Fitting a Minibinder to a Bacterial HEPN Domain

How do you grip a helical surface where greasy side chains lie among charged ones? Covering nonpolar groups releases water, but covering a charge is costly unless it gains a partner. That is the problem posed by our target, a bacterial RiboL-PSP-HEPN domain-containing protein, of which this sequence may be a single domain.

Target: MARSDIAPILDRIDALAQEINSFVPLDARSIQFRADLAGLLVVSIVATYESCVKETLMGFAGRHHAQFHLFTQNHFRKLNSRISVSDLYKYARTFDNTTHTKFGVLMNKRKKKLQNYVGKDFTAAYEQLLNWRHDFAHAGVRHTTVEEALKTHRLAKWVLLTFDDAFC

Starting minibinder: SIEAMIKSLEKMAEEIEKLKEELREKIRERDEKGEDDDDETKELKISLSFLSMMLSLARGPIKHYKDALKLEKKIEKAQ

Structure prediction before any mutation:
Amino acid sequence: MARSDIAPILDRIDALAQEINSFVPLDARSIQFRADLAGLLVVSIVATYESCVKETLMGFAGRHHAQFHLFTQNHFRKLNSRISVSDLYKYARTFDNTTHTKFGVLMNKRKKKLQNYVGKDFTAAYEQLLNWRHDFAHAGVRHTTVEEALKTHRLAKWVLLTFDDAFC
Amino acid sequence: SIEAMIKSLEKMAEEIEKLKEELREKIRERDEKGEDDDDETKELKISLSFLSMMLSLARGPIKHYKDALKLEKKIEKAQ
């Protein structure tokens, strides 16, 4: 049952990206608005990622015990802003040592494959989106473009897909 | 904090709504002058659509963090 619950959610970001790219105005005023749009897009992407982490953990908890489901809800506040790669490893270990090991194995396998095939690192892309969200939300700093954020998302989503697969 | 994030996003959404109203007024004024088919009016309409997209992108996260805050308060009361 891997990825049945989060893949459609992530695909909606890709569809939104296509709409945004088709709507780009070209004048100087639109350059200003595009920077703000990129910041809002990053916030929206990361909020979606937080929901995907919650969905993966709640789905696992629901499959195993109703009481475990309540335990997951009681730690819910951490999931609202703490979803770094390191945090995901901690969450996997908290719920199941086998899941933590599986996550590590899948992450290493897929990172090596992507690095060999296209020379890119999806975990670095994931952390970059989290950093951009943090900088935008707390300091109003706009470090990216719509195009760069979407390219980064296409790599970064594989952290969440791999996390979800580990919980199968 | 979640509350600070909500406030920042809501303030940004309010600013976007104000800009949209300004653009609507400009479009309405040009329409009354019979200038509704020229390039400047088309640019204003494109800008309005762009602001609507920005507003939509802000509303999703606002709902997301408000739902998270509501659940957090419910869990605190149950304890």

Every structure and binding change here comes from computation, with nothing measured at the bench. The binder has 79 residues and meets the target with two helices. We compare each mutant with the reference, the best design up to that point. Mutations are always in the binder.

Q: How does the F50M+P61W mutant bind compared with the reference?

A: It is predicted to bind far more weakly, and is dropped. In the binder's second helix, F50 lies against target P25, F33, R34 and L37, and P61 against target V43 and S44. The mutant has no reliable placement, so we cannot tell whether losing one ring or adding another matters more.

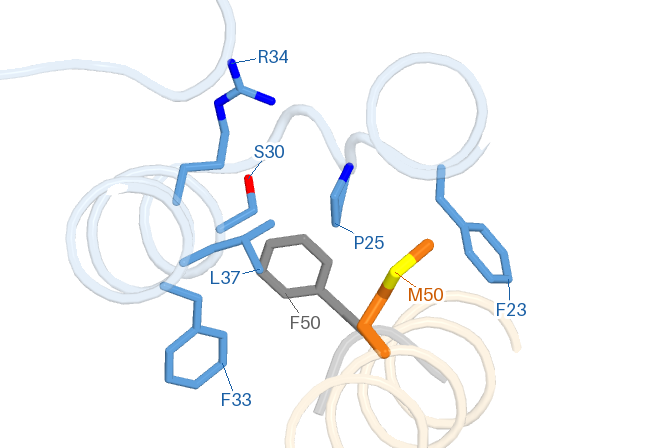
F50M, with the mutant laid onto the earlier pose near target F33 and L37; close-ups show old side chains in gray, new ones in orange and target residues in blue. In every panel, a dashed line is a polar contact in that particular model; only those that persist from model to model count as bonds in the text.

Q: Does M12V+E15R make a better binder?

A: Yes, a far better one by prediction, and it becomes the reference. In the first helix, M12 touches target L40 and F136, while V12 touches D36 and F136. Binder E15 has no steady partner, but R15 forms a salt bridge with target D36. Placing a positive charge beside that acid plausibly helps, though the pose also shifts, bringing binder M5 and S8 against target F136.

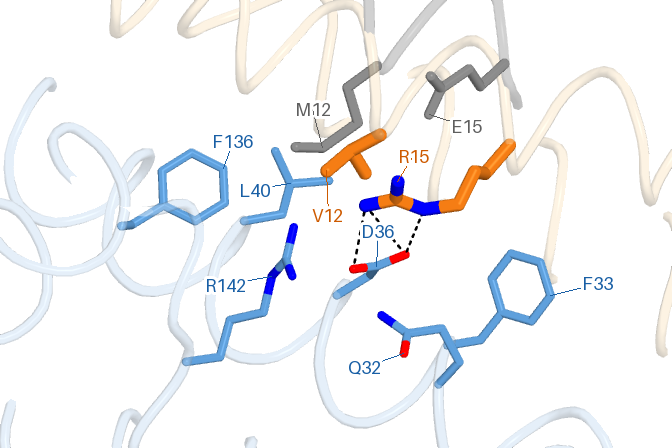
M12V+E15R, with target D36, L40 and F136.

Q: If we swap in L9V+Y65Q, does the binder hold on any differently?

A: Yes, it is expected to lose much of its hold, so the reference stays. Binder L9 rests against target V43 and F136, and Y65 hydrogen-bonds to target E50 and R133. Both replacements are shorter and may fall short of these partners, but the modelled complex is too uncertain to say.

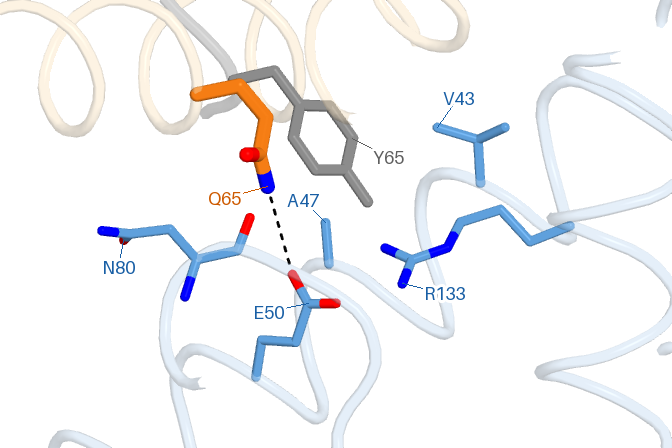
Y65Q, with target A47, E50 and R133.

Q: How does L9W+I75V compare with the reference?

A: Predicted binding is far weaker, with no trustworthy pose, and we discard it. Binder I75 only grazes target N74 and R77, so suspicion falls on L9W, whose large ring may not fit against target V43 and F136.

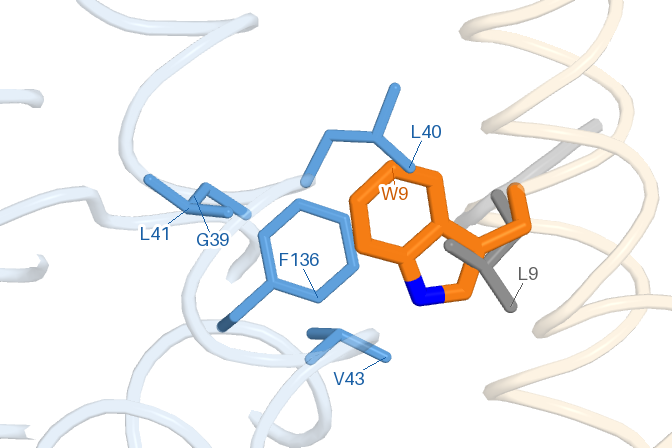
L9W, with the mutant laid onto the earlier pose near target V43 and F136.

Q: Does I75E improve the binder?

A: Yes, predicted binding improves, and we keep it. Near the end of the second helix, isoleucine only brushes target R77, whereas glutamate lies against it and forms a salt bridge. This lone mutation earns the credit, probably by answering a positive charge.

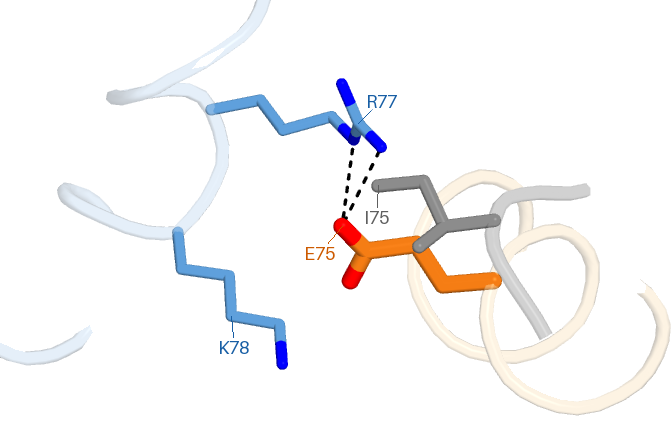
I75E, with the old binder laid onto the new pose beside target R77 and K78.

Q: With V12S+Y65F swapped in, does the hold change?

A: Yes, the computed hold is far poorer, and the reference stands. Serine puts a small polar group where V12 meets target F136, and phenylalanine lacks the hydroxyl through which Y65 bonds to target E50 and R133. Either could matter, and no dependable pose emerges to tell us.

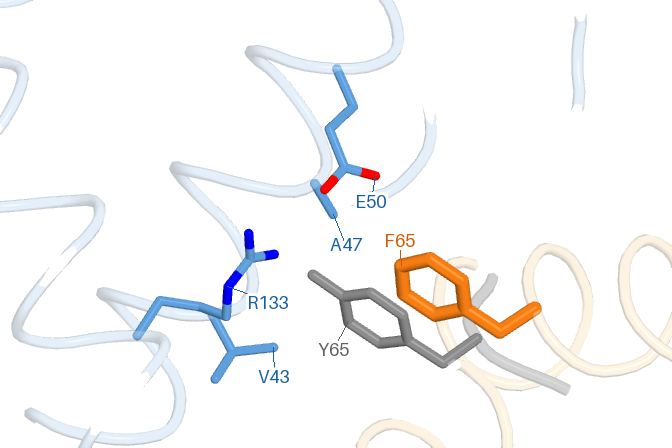
Y65F, with target E50 and R133.

Q: How does R15M bind relative to the reference?

A: It is predicted to bind far more weakly, and is rejected. R15 touches target Q32 and pairs with D36. Methionine still reaches target D36 and also meets F33, but has no charge. With no second mutation involved, this strongly suggests that the salt bridge is what counts.

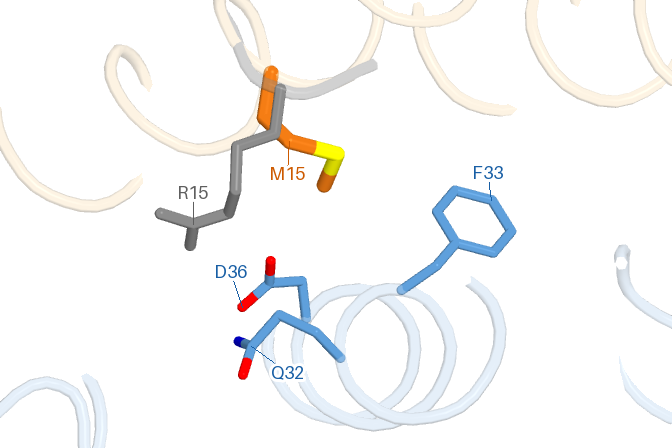
R15M, with target Q32, F33 and D36.

Q: Does S8V+R15N make a better binder?

A: No, the prediction is for a far worse one, and we leave it. Short, neutral N15 hardly reaches target D36, so the salt bridge disappears again. V8 touches target F136 as serine does, but binder M5 and L9 lose that ring, so R15N may not be solely responsible.

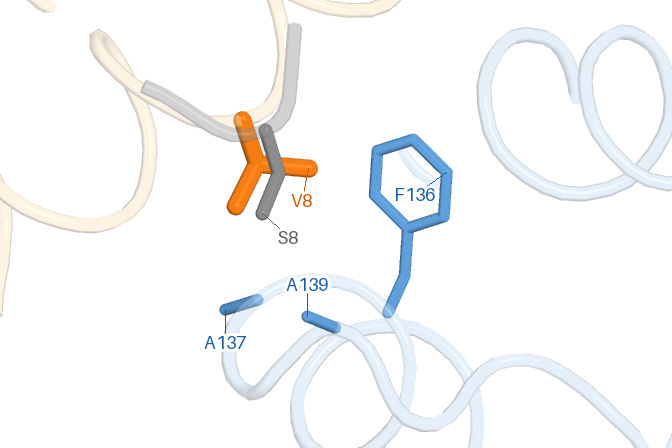
S8V, with target F136, A137 and A139.

Q: If we swap in S47K+E75I, is the hold any different?

A: Yes, it is expected to weaken, so we keep the reference. Binder S47 skims target F23 and L26, and lysine finds no steady partner. I75 touches target R77 without a salt bridge. Undoing the helpful I75E could be explanation enough.

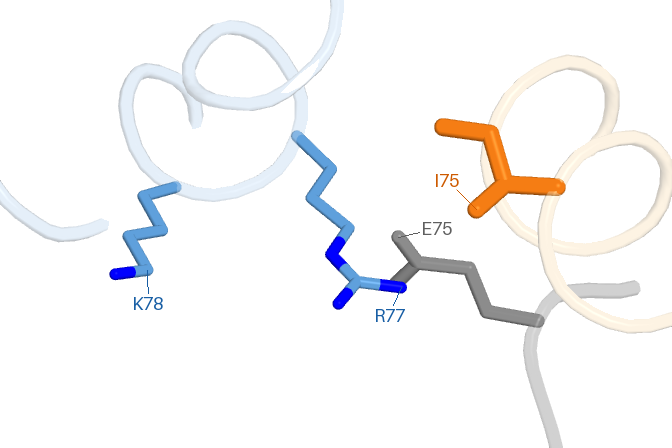
E75I, with target R77 and K78.

Q: How does M5L+P61T compare with the reference?

A: It is predicted to bind more tightly, and becomes the reference. L5 keeps methionine's neighbours, target V43, R133, F136 and A137. P61 merely touches target S44, whereas T61 hydrogen-bonds to it and contacts V43. Removing proline may also steady the helix, though we cannot divide the credit between the mutations. The gain comes despite binder E75 losing its bridge to target R77.

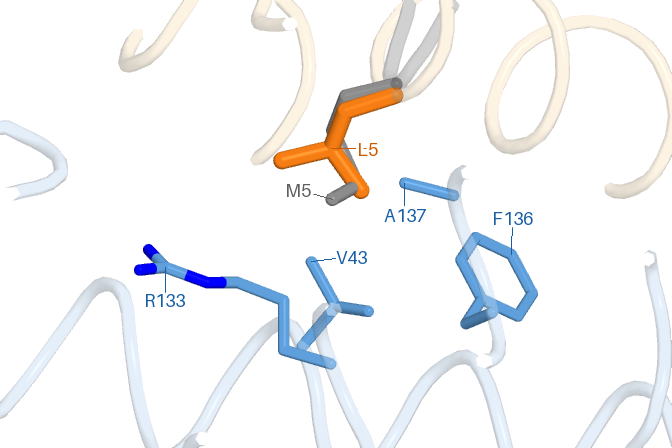
M5L, with target V43, R133, F136 and A137.

Q: Does S8W+L9Y give a better binder?

A: No, a far worse one in the prediction, and it is set aside. Binder S8 and L9 both lie against target F136. Two large rings there may crowd the interface, but without a credible pose that remains an inference.

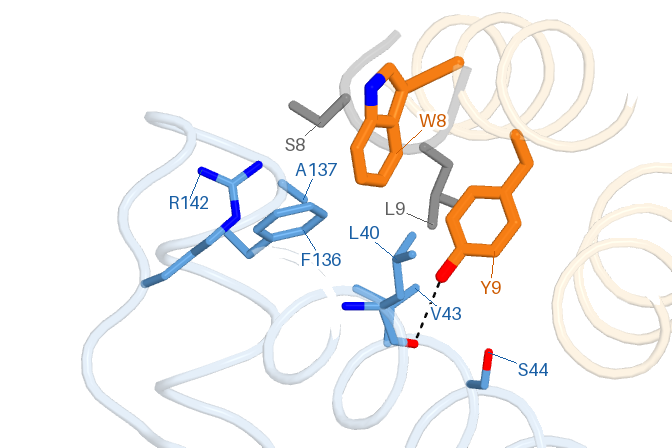
S8W+L9Y, with target L40, V43 and F136.

Q: With L5F+L51W swapped in, does the binder hold on differently?

A: Yes, its modelled hold is far weaker, and the reference stays. The binder adopts another pose. F5 keeps target F136 but trades V43, R133 and A137 for G140 and R142. Binder L51 touches target F33, whereas W51 meets I20, F23 and L37 and hydrogen-bonds to E19. The new contacts apparently do not repay the rearrangement.

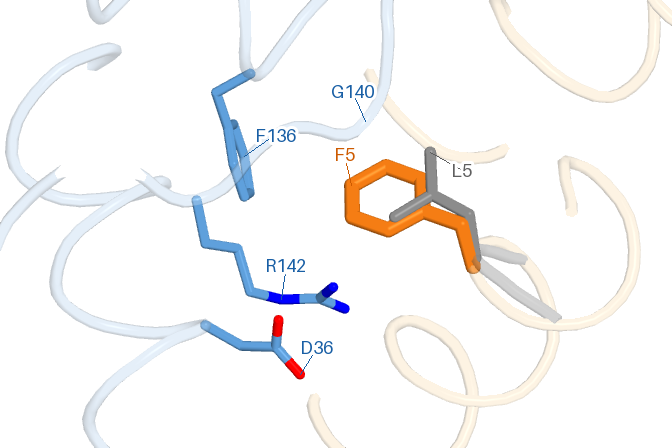
L5F, with the old binder laid onto the new pose near target F136, G140 and R142.

Q: How does L5W+L71E bind compared with the reference?

A: Predicted binding is about the same, so the reference is retained. W5 gives up target V43 and F136, but gains S81 and a hydrogen bond to the backbone of R133. E71 turns leucine's contact with target R77 into a salt bridge. Gains and losses may cancel, and bulk at binder position 5 is evidently not always harmful.

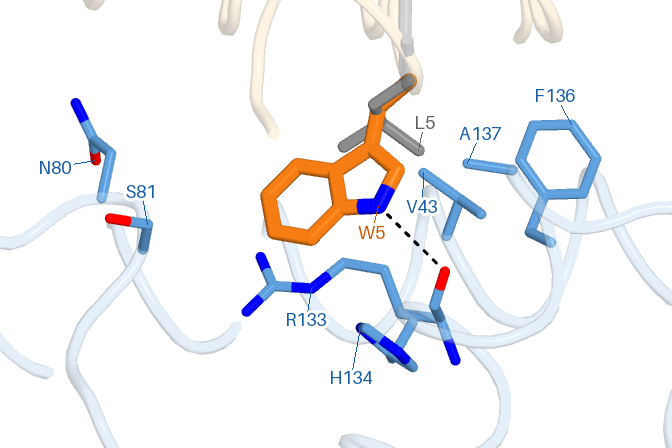
L5W, with target S81, R133 and A137.

Q: Does S8A+V12I improve the binder?

A: No, it is predicted to be much the same, and is not adopted. A8 touches target F136 just as serine does, suggesting the hydroxyl is dispensable. I12 keeps valine's contacts with target D36 and F136 and adds L40, without evident benefit.

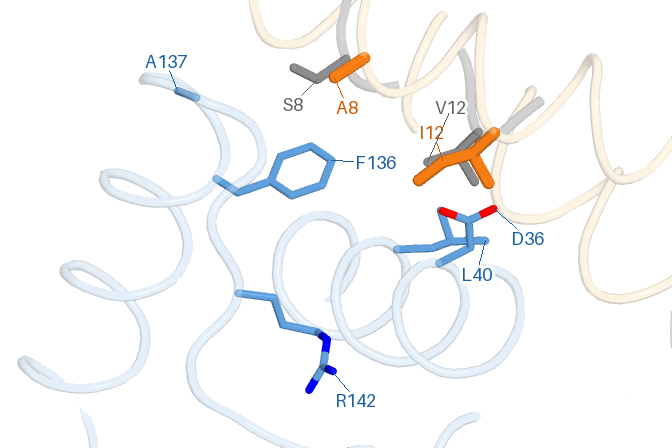
S8A+V12I, with target D36, L40 and F136.

Q: If we swap in H64R+Y65I, does the hold change?

A: Yes, it is expected to loosen, and the reference stands. Binder H64 and Y65 both touch target A47 and hydrogen-bond to E50, with Y65 also bonding to R133. R64 only grazes target A47, T48 and S51, and I65 has no steady contact. Losing this polar network is the likely cost; a positive charge does not automatically find a nearby acid.

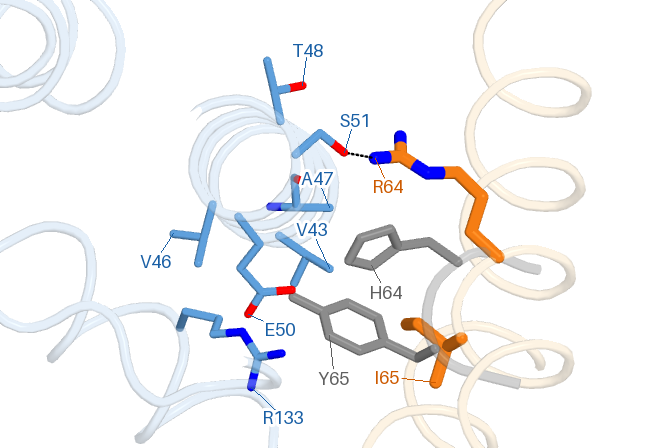
H64R+Y65I, with target A47, E50, S51 and R133.

The best design carries M5L+M12V+E15R+P61T+I75E. It is predicted to bind far better than the starting design, with a confidently modelled interface.

Final sequence: SIEALIKSLEKVAERIEKLKEELREKIRERDEKGEDDDDETKELKISLSFLSMMLSLARGTIKHYKDALKLEKKEEKAQ

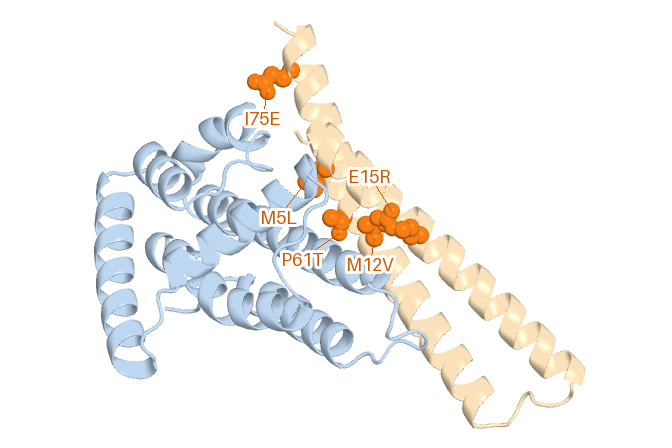
The final complex, with the target pale blue, the binder pale orange and side chains that differ from the start as orange spheres.

So what does this target want? The predictions favor, most clearly, arginine at binder position 15 facing target D36. They also favor an acid at position 75, which in the final model pairs with target K78 rather than R77.

Around target V43 and F136, they favor moderate nonpolar side chains on the first helix: leucine at 5 and 9, and valine or isoleucine at 12, with a small residue at 8. On the second helix, binder F50, M54 and L57 cover the greasy patch of target I20, L37 and L40, T61 hydrogen-bonds to target S44, and H64 and Y65 satisfy target E50.

Avoid neutralizing binder R15. Be wary too of large rings at binder positions 8, 9, 51 and 61, and of replacing L9, F50 or Y65, remembering that those warnings all come from paired mutations.